Mutating a minibinder against a bacterial tRNA methyltransferase

The target is bacterial tRNA (guanine-N(7)-)-methyltransferase.

Target sequence: MRQRKVKDEEEKLAKHHQYTVANPKEYKGRWLELFNNQNEIYIEVGCGKGKFILTLAEQNPDKNYIAVEGRGSIILRALEKATLRELNNIIFLREYIRDIEDYFKEGEISGVYLNFSDPWPKDRHAKRRLTHSRYLEGYKRIIKPGYFIEFKTDNDELFKFALEEFTNNDMQVLDCTVDLHNTDLPAKCVTTEYEDKFNSTGKNINYCKVRIK

Starting binder sequence: MRFYIENGDIPLYYDSSNDDPEERAEGASALSSYLASLSPEEFKEYAKAARKAQREAARRRREEDQ

Computed backbone of the complex, before any changes:
């Protein structure tokens, strides 16, 4: 029974192979070949079912997007949406990325979105947080100087941790708020599925934008 | 562009009459540094007060626009 579910999932994923890459590490330094243009590349680490990154791709046909989600059943929902919308400026990676530098060369990326990542609240798990310095060191190298990381979370302690980590890694804070949706910041205009649920309950979303260098 | 002003030593945020992006970033950086310096409990108290003030300011702006 479980093996049949995995096989069915793989068959469903294969129907969307135009949006996926079998050997993504082979494209390090060469991602523009897949996009067939010279546009800036932006990535979302943990795209979930894809609402956020698909919205960006639709609104910005002059930009390239790479969306990362390791869970096959979840990324399948995003791939189905991309296929239905016939997008041509987005690629999905079914990966659990440990070292982002394995996938992207220095300066290849113009922005990273980190939306509602797992907070890993126990101190012994701090290195699993996507805003931990071990991940930020990689993002800092792959992101073009002067470009950005954007971070959203509903978790106050993760937000405080992230601010400490951004500061400790010499990133310039451009925007910082503990209540994104009561601001006029552009970041409130494009949301995730999770964000929409969270907003409907009246809860607050923390947001910051940092510049590399 | 909106800005919220809190009395005392709590860092301020955007000044919407200020067209200089560097000065706006300095405010955001000052706020970020302030928040990073807080204990978890102090952060919780700041966030509660800031969210209340920000919600009230947003409501007032909507009423003035009617």

All structures and binding effects described here are predicted by computation, not measured.

Under the binder mutations S16T and S32A, the interface is predicted to become stronger. Loop residue Ser16 has no lasting contact, whereas Thr16, with its extra methyl group, rests against the target's Leu185. In the first helix, Ala32 meets the target's Val173 as Ser32 did, and may suit that nonpolar neighbour better. Either mutation could be responsible, and both are kept.

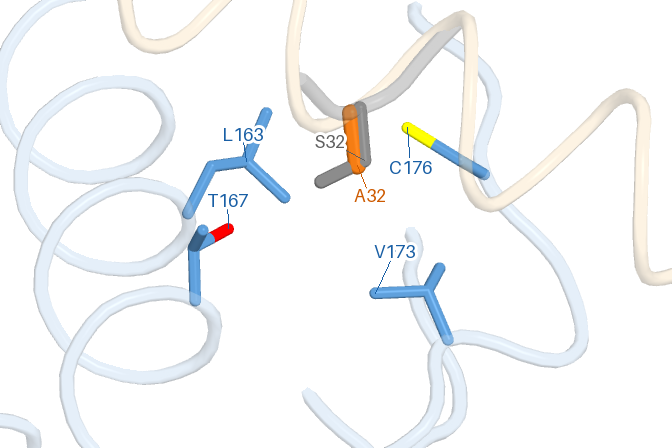
S32A beside target Leu163, Thr167, Val173 and Cys176, with the old side chain gray, the new one orange and target residues blue. Here and below, any dashes link polar atoms that lie close in one sampled model; a bond that most other predictions lack is treated as absent in the text.

Judged against the best design so far, the mutant F3Y, L35A, Q54I shows improved predicted binding. Position 3 stays out of contact. Ala35 only grazes the target's Leu163, which Leu35 pressed against, while the binder's Ala32 gains contact with target Cys176. In the second helix, Ile54 still lies against target Asp179 and Asn182 but gives up glutamine's hydrogen bond. The binder's Tyr14 and Thr16 gain hydrogen bonds to the target backbone at Cys176 and Asp184, respectively, suggesting a better seating. All three mutations are carried forward.

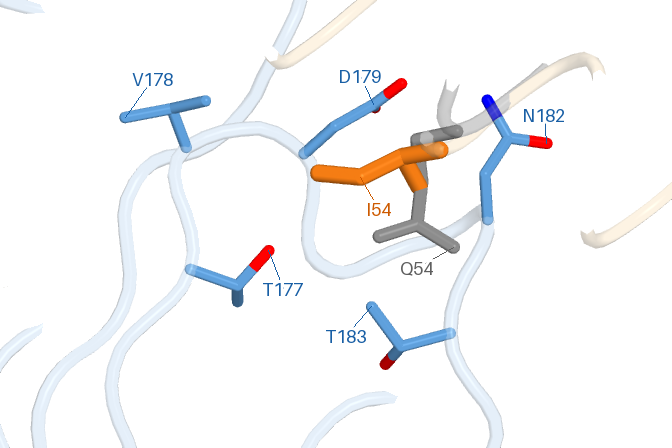
Q54I with target Asp179, Asn182 and Thr183.

Together, Y14S, A25Y and S39F are expected to impair binding severely, and are dropped. No reliable bound structure emerges, so the new contacts are unknown. Serine is probably too short to replace Tyr14's hydrogen bonds to target Asp175 and Cys176, while the new rings at 25 and 39 could crowd target Leu174 and Lys160.

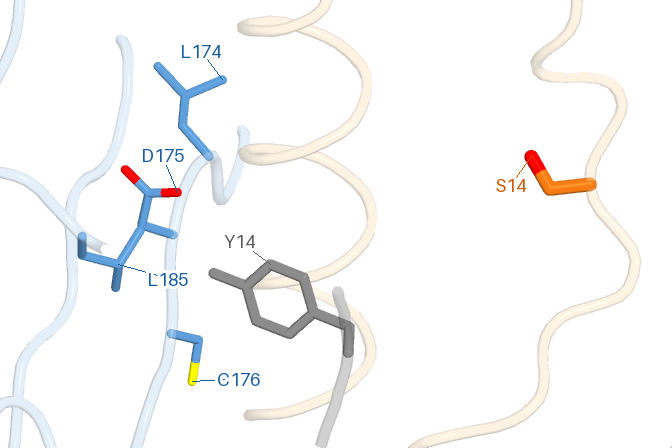
Y14S laid onto the earlier pose, near target Asp175, Cys176 and Leu185.

Were the binder to take on A25Y, S39D and R51H, the predicted result would be a large loss of binding. Arg51, in the second helix, forms a salt bridge with target Asp156 and hydrogen bonds to Asn206 and the Val178 backbone. The shorter, mostly neutral histidine keeps the backbone bond and finds target Asn204, but loses Asp156 and Asn206. Positions 25 and 39 keep their partners, making arginine's removal the likeliest cause. The mutant is set aside.

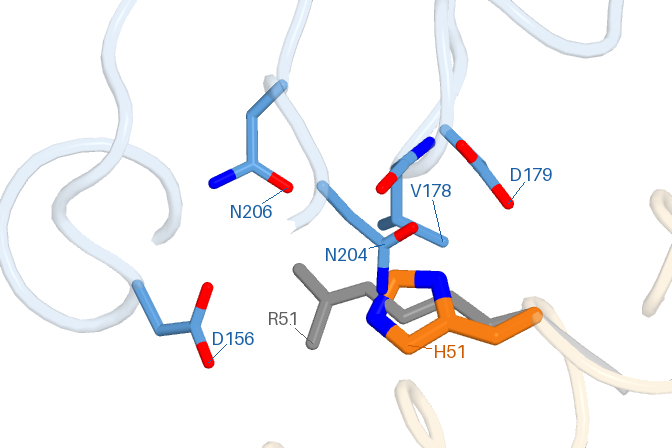
R51H among target Asp156, Val178, Asn204 and Asn206.

In the predictions, A35K with L38K appears to compromise binding badly, and neither is kept. The mutant cannot be placed on the target with confidence. Ala35 sits near the target's Lys160 and Leu163, and the backbone of loop residue Leu38 hydrogen-bonds to that same lysine, so added positive charge here may be repelled.

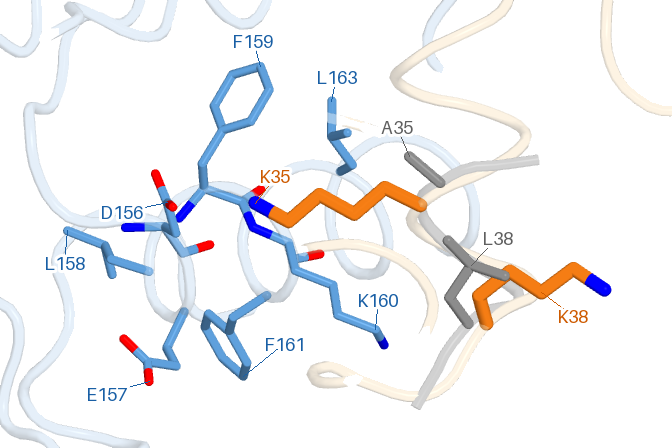
A35K and L38K laid onto the earlier pose, near target Phe159, Lys160 and Leu163.

A28M with L31R, set against the best design so far, is computed to bind far more weakly. In the first helix, Ala28 touches target Asp175, while Met28 spreads from Val173 to Cys176. Arg31 finds no stable partner where leucine brushed target Cys176. The binder's Tyr14 and Thr16 lose their hydrogen bonds, perhaps because the bulkier helix displaces their loop. Both mutations are discarded.

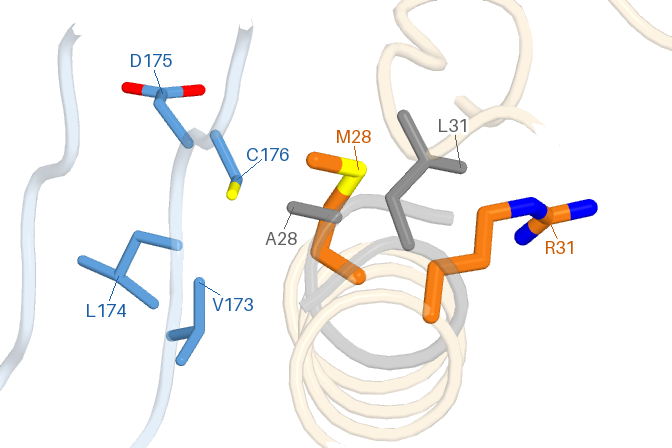
A28M and L31R opposite target Val173 through Cys176.

Under A25P and A28V, the modelled interface becomes weaker, so both alanines stay. Pro25 loses alanine's contact with target Leu174 and may disturb the helix. Val28 covers the same stretch as methionine did, and the same loop hydrogen bonds vanish. More contact at one position can evidently come with losses elsewhere.

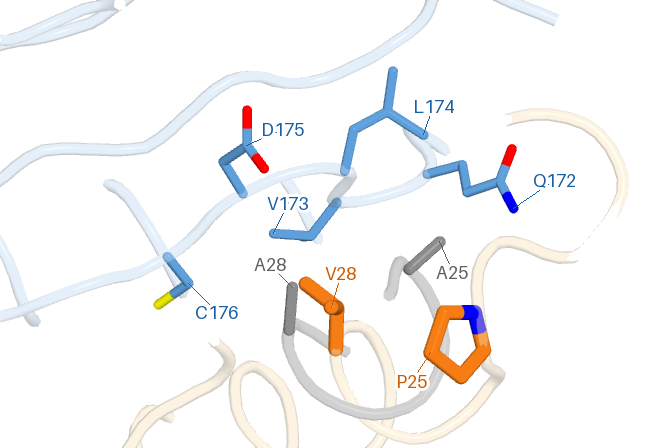
A25P and A28V opposite target Gln172 through Cys176.

Compared with the best design so far, R24N, A28G and R51E confer greatly diminished predicted binding. Asn24 forfeits arginine's salt bridge to target Asp175, Gly28 scarcely reaches the target strand, and Glu51 exchanges arginine's polar network for a negative charge beside target Asp179. The binder shifts, and Tyr14 and Thr16 lose their hydrogen bonds. Removing positive charge opposite these aspartates is a plausible cause, and nothing is retained.

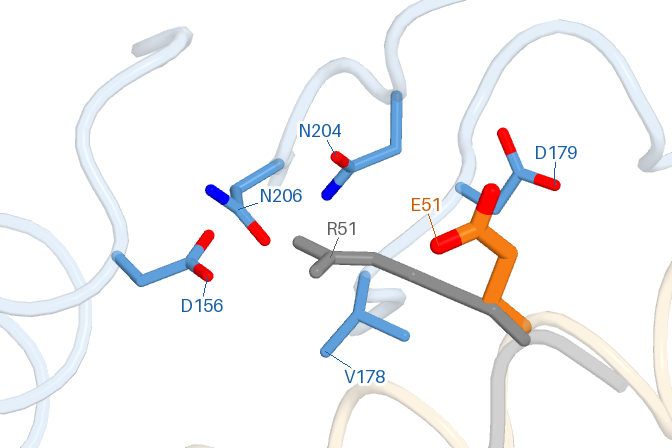
R51E among target Asp156, Asp179, Asn204 and Asn206.

Y14F, A32W and F43E are predicted to impair binding heavily and are left behind. With no trustworthy pose, only the old contacts offer clues. Phe14 lacks tyrosine's hydrogen-bonding hydroxyl, and tryptophan may not fit where Ala32 meets target Val173 and Cys176. Glu43 puts an acid where a ring from the second helix lay against target Asp156 and Lys160.

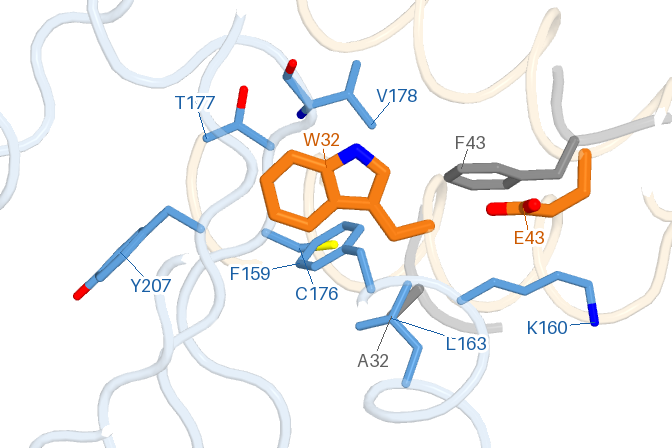
A32W and F43E laid onto the earlier pose, near target Phe159, Lys160, Leu163 and Cys176.

Were the binder to adopt A35W, P40Y and A58L, a large loss of binding would be expected. Yet each turns a glancing contact into a fuller one: Trp35 with target residues including Phe159, Leu163 and Val178, Tyr40 with Asp156, Glu157 and Lys160, and Leu58 with Asn182. The binder's Thr16, Ala32 and Ile54 each lose an interaction, hinting at a poorer fit, though the contacts do not explain so large a drop. The mutant is not pursued.

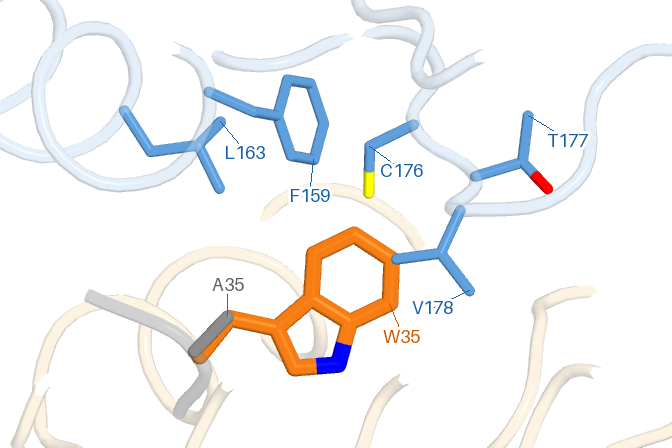
A35W with target Phe159, Leu163, Cys176 and Val178.

As modelled, the combination R2A, P11E and A35G appears to compromise binding, and it is dropped. Loop positions 2 and 11 have no persistent target contact before or after. Gly35 loses alanine's light touch on target Leu163, and the binder's Ala32 parts from target Cys176. Glycine's flexibility may loosen the first helix.

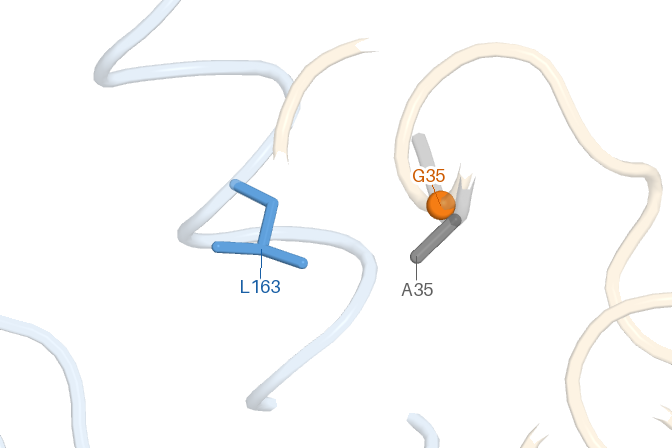
A35G beside target Leu163.

D19P with L31I, versus the best design so far, is predicted to bind more strongly. Ile31 settles against target Cys176, which leucine only skimmed. Position 19 stays out of contact, though proline may stiffen its loop. The binder's Thr16 gains a further hydrogen bond to target Asp184, and its Glu22 forms a salt bridge with target Arg211. The two contributions cannot be separated, and both mutations join the design.

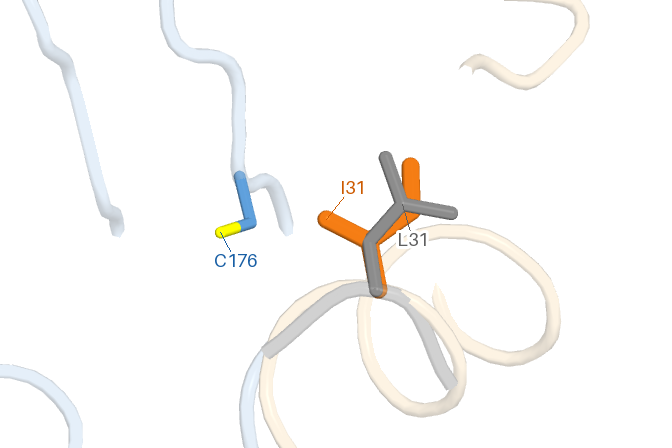
L31I beside target Cys176.

Under D9G and I10E, the computed interface is neither clearly stronger nor weaker, and the pair is not adopted. Neither loop position engages the target in either form. The hydrogen bonds from Tyr14 to target Asp175 and from Thr16 to the target's Asp184 backbone disappear while the binder's Met1 and Ala28 gain contacts, so losing those bonds need not be costly.

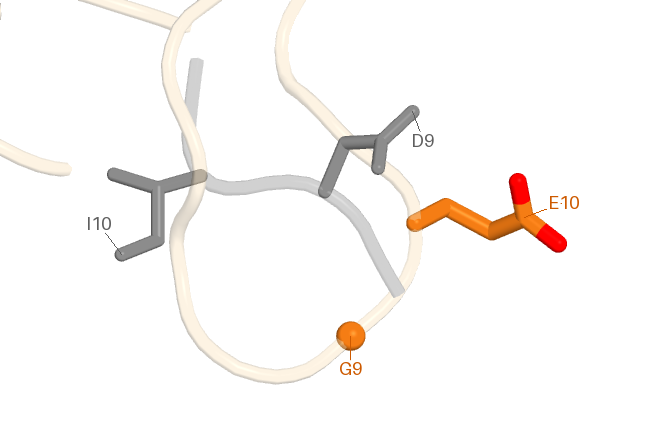
D9G and I10E, with the old binder laid onto the new pose and no target residue close enough to draw.

Judged against the best design so far, G8K and A47L confer essentially no change in predicted binding. Position 8 remains without a partner. In the second helix, Leu47 reaches target Asp156 and Val178, where alanine just brushed the valine. The salt bridge from Glu22 to target Arg211 is among the interactions lost, so gains and losses may cancel. Neither mutation is kept.

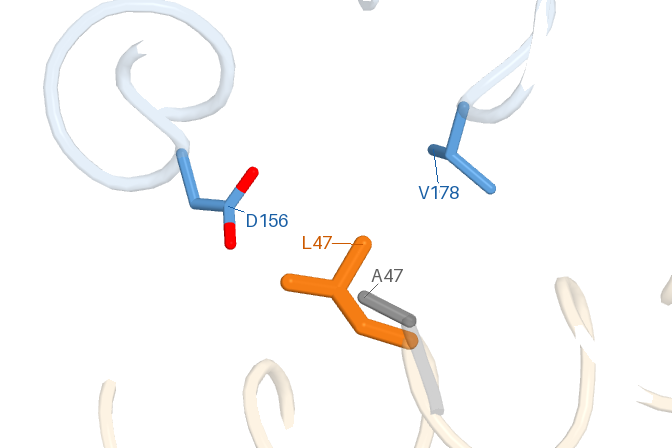
A47L with target Asp156 and Val178.

P11I and Y46F are expected to make little difference to binding, and are not taken up. Neither position holds a steady contact with the target before or after, which may explain the tolerance. Elsewhere, contacts are exchanged just as with D9G and I10E.

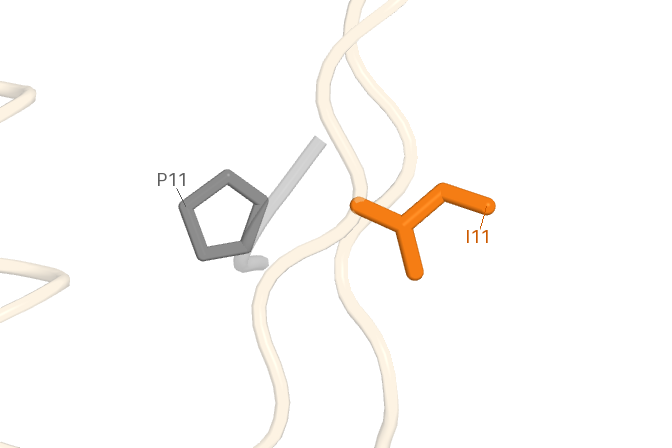
P11I, with the old binder laid onto the new pose and no target residue near enough to show.

Were the binder to acquire S17N, A35Q and R61K, the prediction would be a loss of binding. Asn17 adds a hydrogen bond to target Asp184, Lys61 preserves arginine's salt bridge to it, and Gln35 leans on target Leu163. However, the binder's Thr16 loses its hydrogen bonds to Asp184. Competition for that aspartate, or a polar amide against leucine, could be responsible. These mutations are left out.

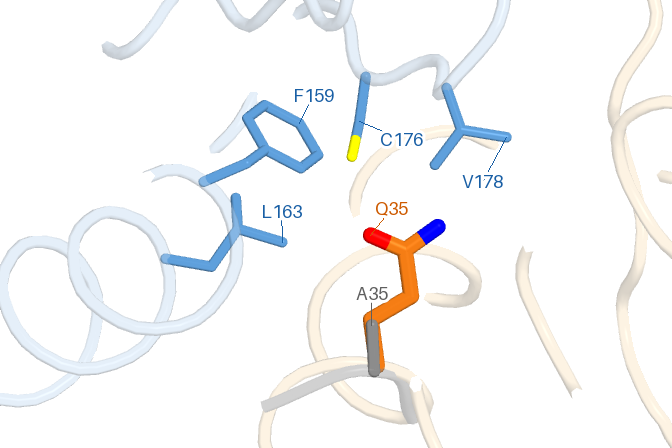
A35Q with target Phe159, Leu163, Cys176 and Val178.

The best design overall carries F3Y, S16T, D19P, L31I, S32A, L35A and Q54I. It is predicted to bind far better than the starting binder, through a confidently modelled interface.

Final binder sequence: MRYYIENGDIPLYYDTSNPDPEERAEGASAIASYAASLSPEEFKEYAKAARKAIREAARRRREEDQ

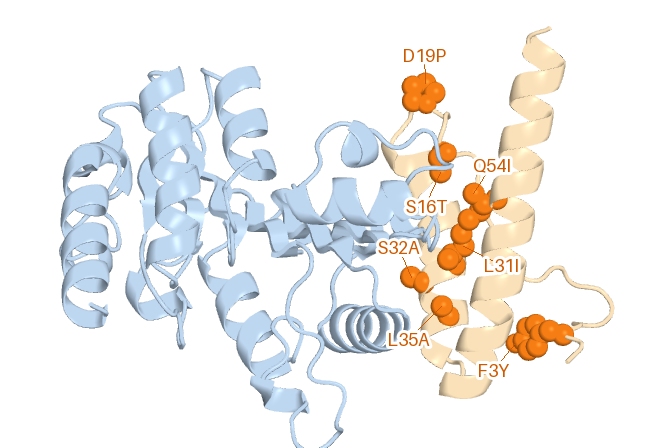
The final complex, with the target pale blue, the binder pale orange and side chains that differ from the start as orange spheres.

The predictions favor a binder whose first helix presents compact nonpolar side chains to the target strand from Val173 to Cys176: alanine at 25, 28 and 32, and isoleucine at 31. Alanine also fares best at 35, near target Leu163. In the binder's loop, they favor hydrogen bonds from Tyr14 to target Asp175 and Cys176, and from Thr16 to target Asp184. Binder arginines 24, 51 and 61 pair with target Asp175, Asp156 and Asp184, respectively. The binder's Phe43 supplies a ring against target Asp156 and Lys160, and its Ile54 a nonpolar surface against target Asp179 and Asn182.

The predictions disfavor bulky residues or glycine at binder positions 28 and 35, tryptophan at 32, lysines near target Lys160, and replacement of the binder's Tyr14 or Arg51. Because every mutant combines mutations, these preferences for individual positions remain inferences.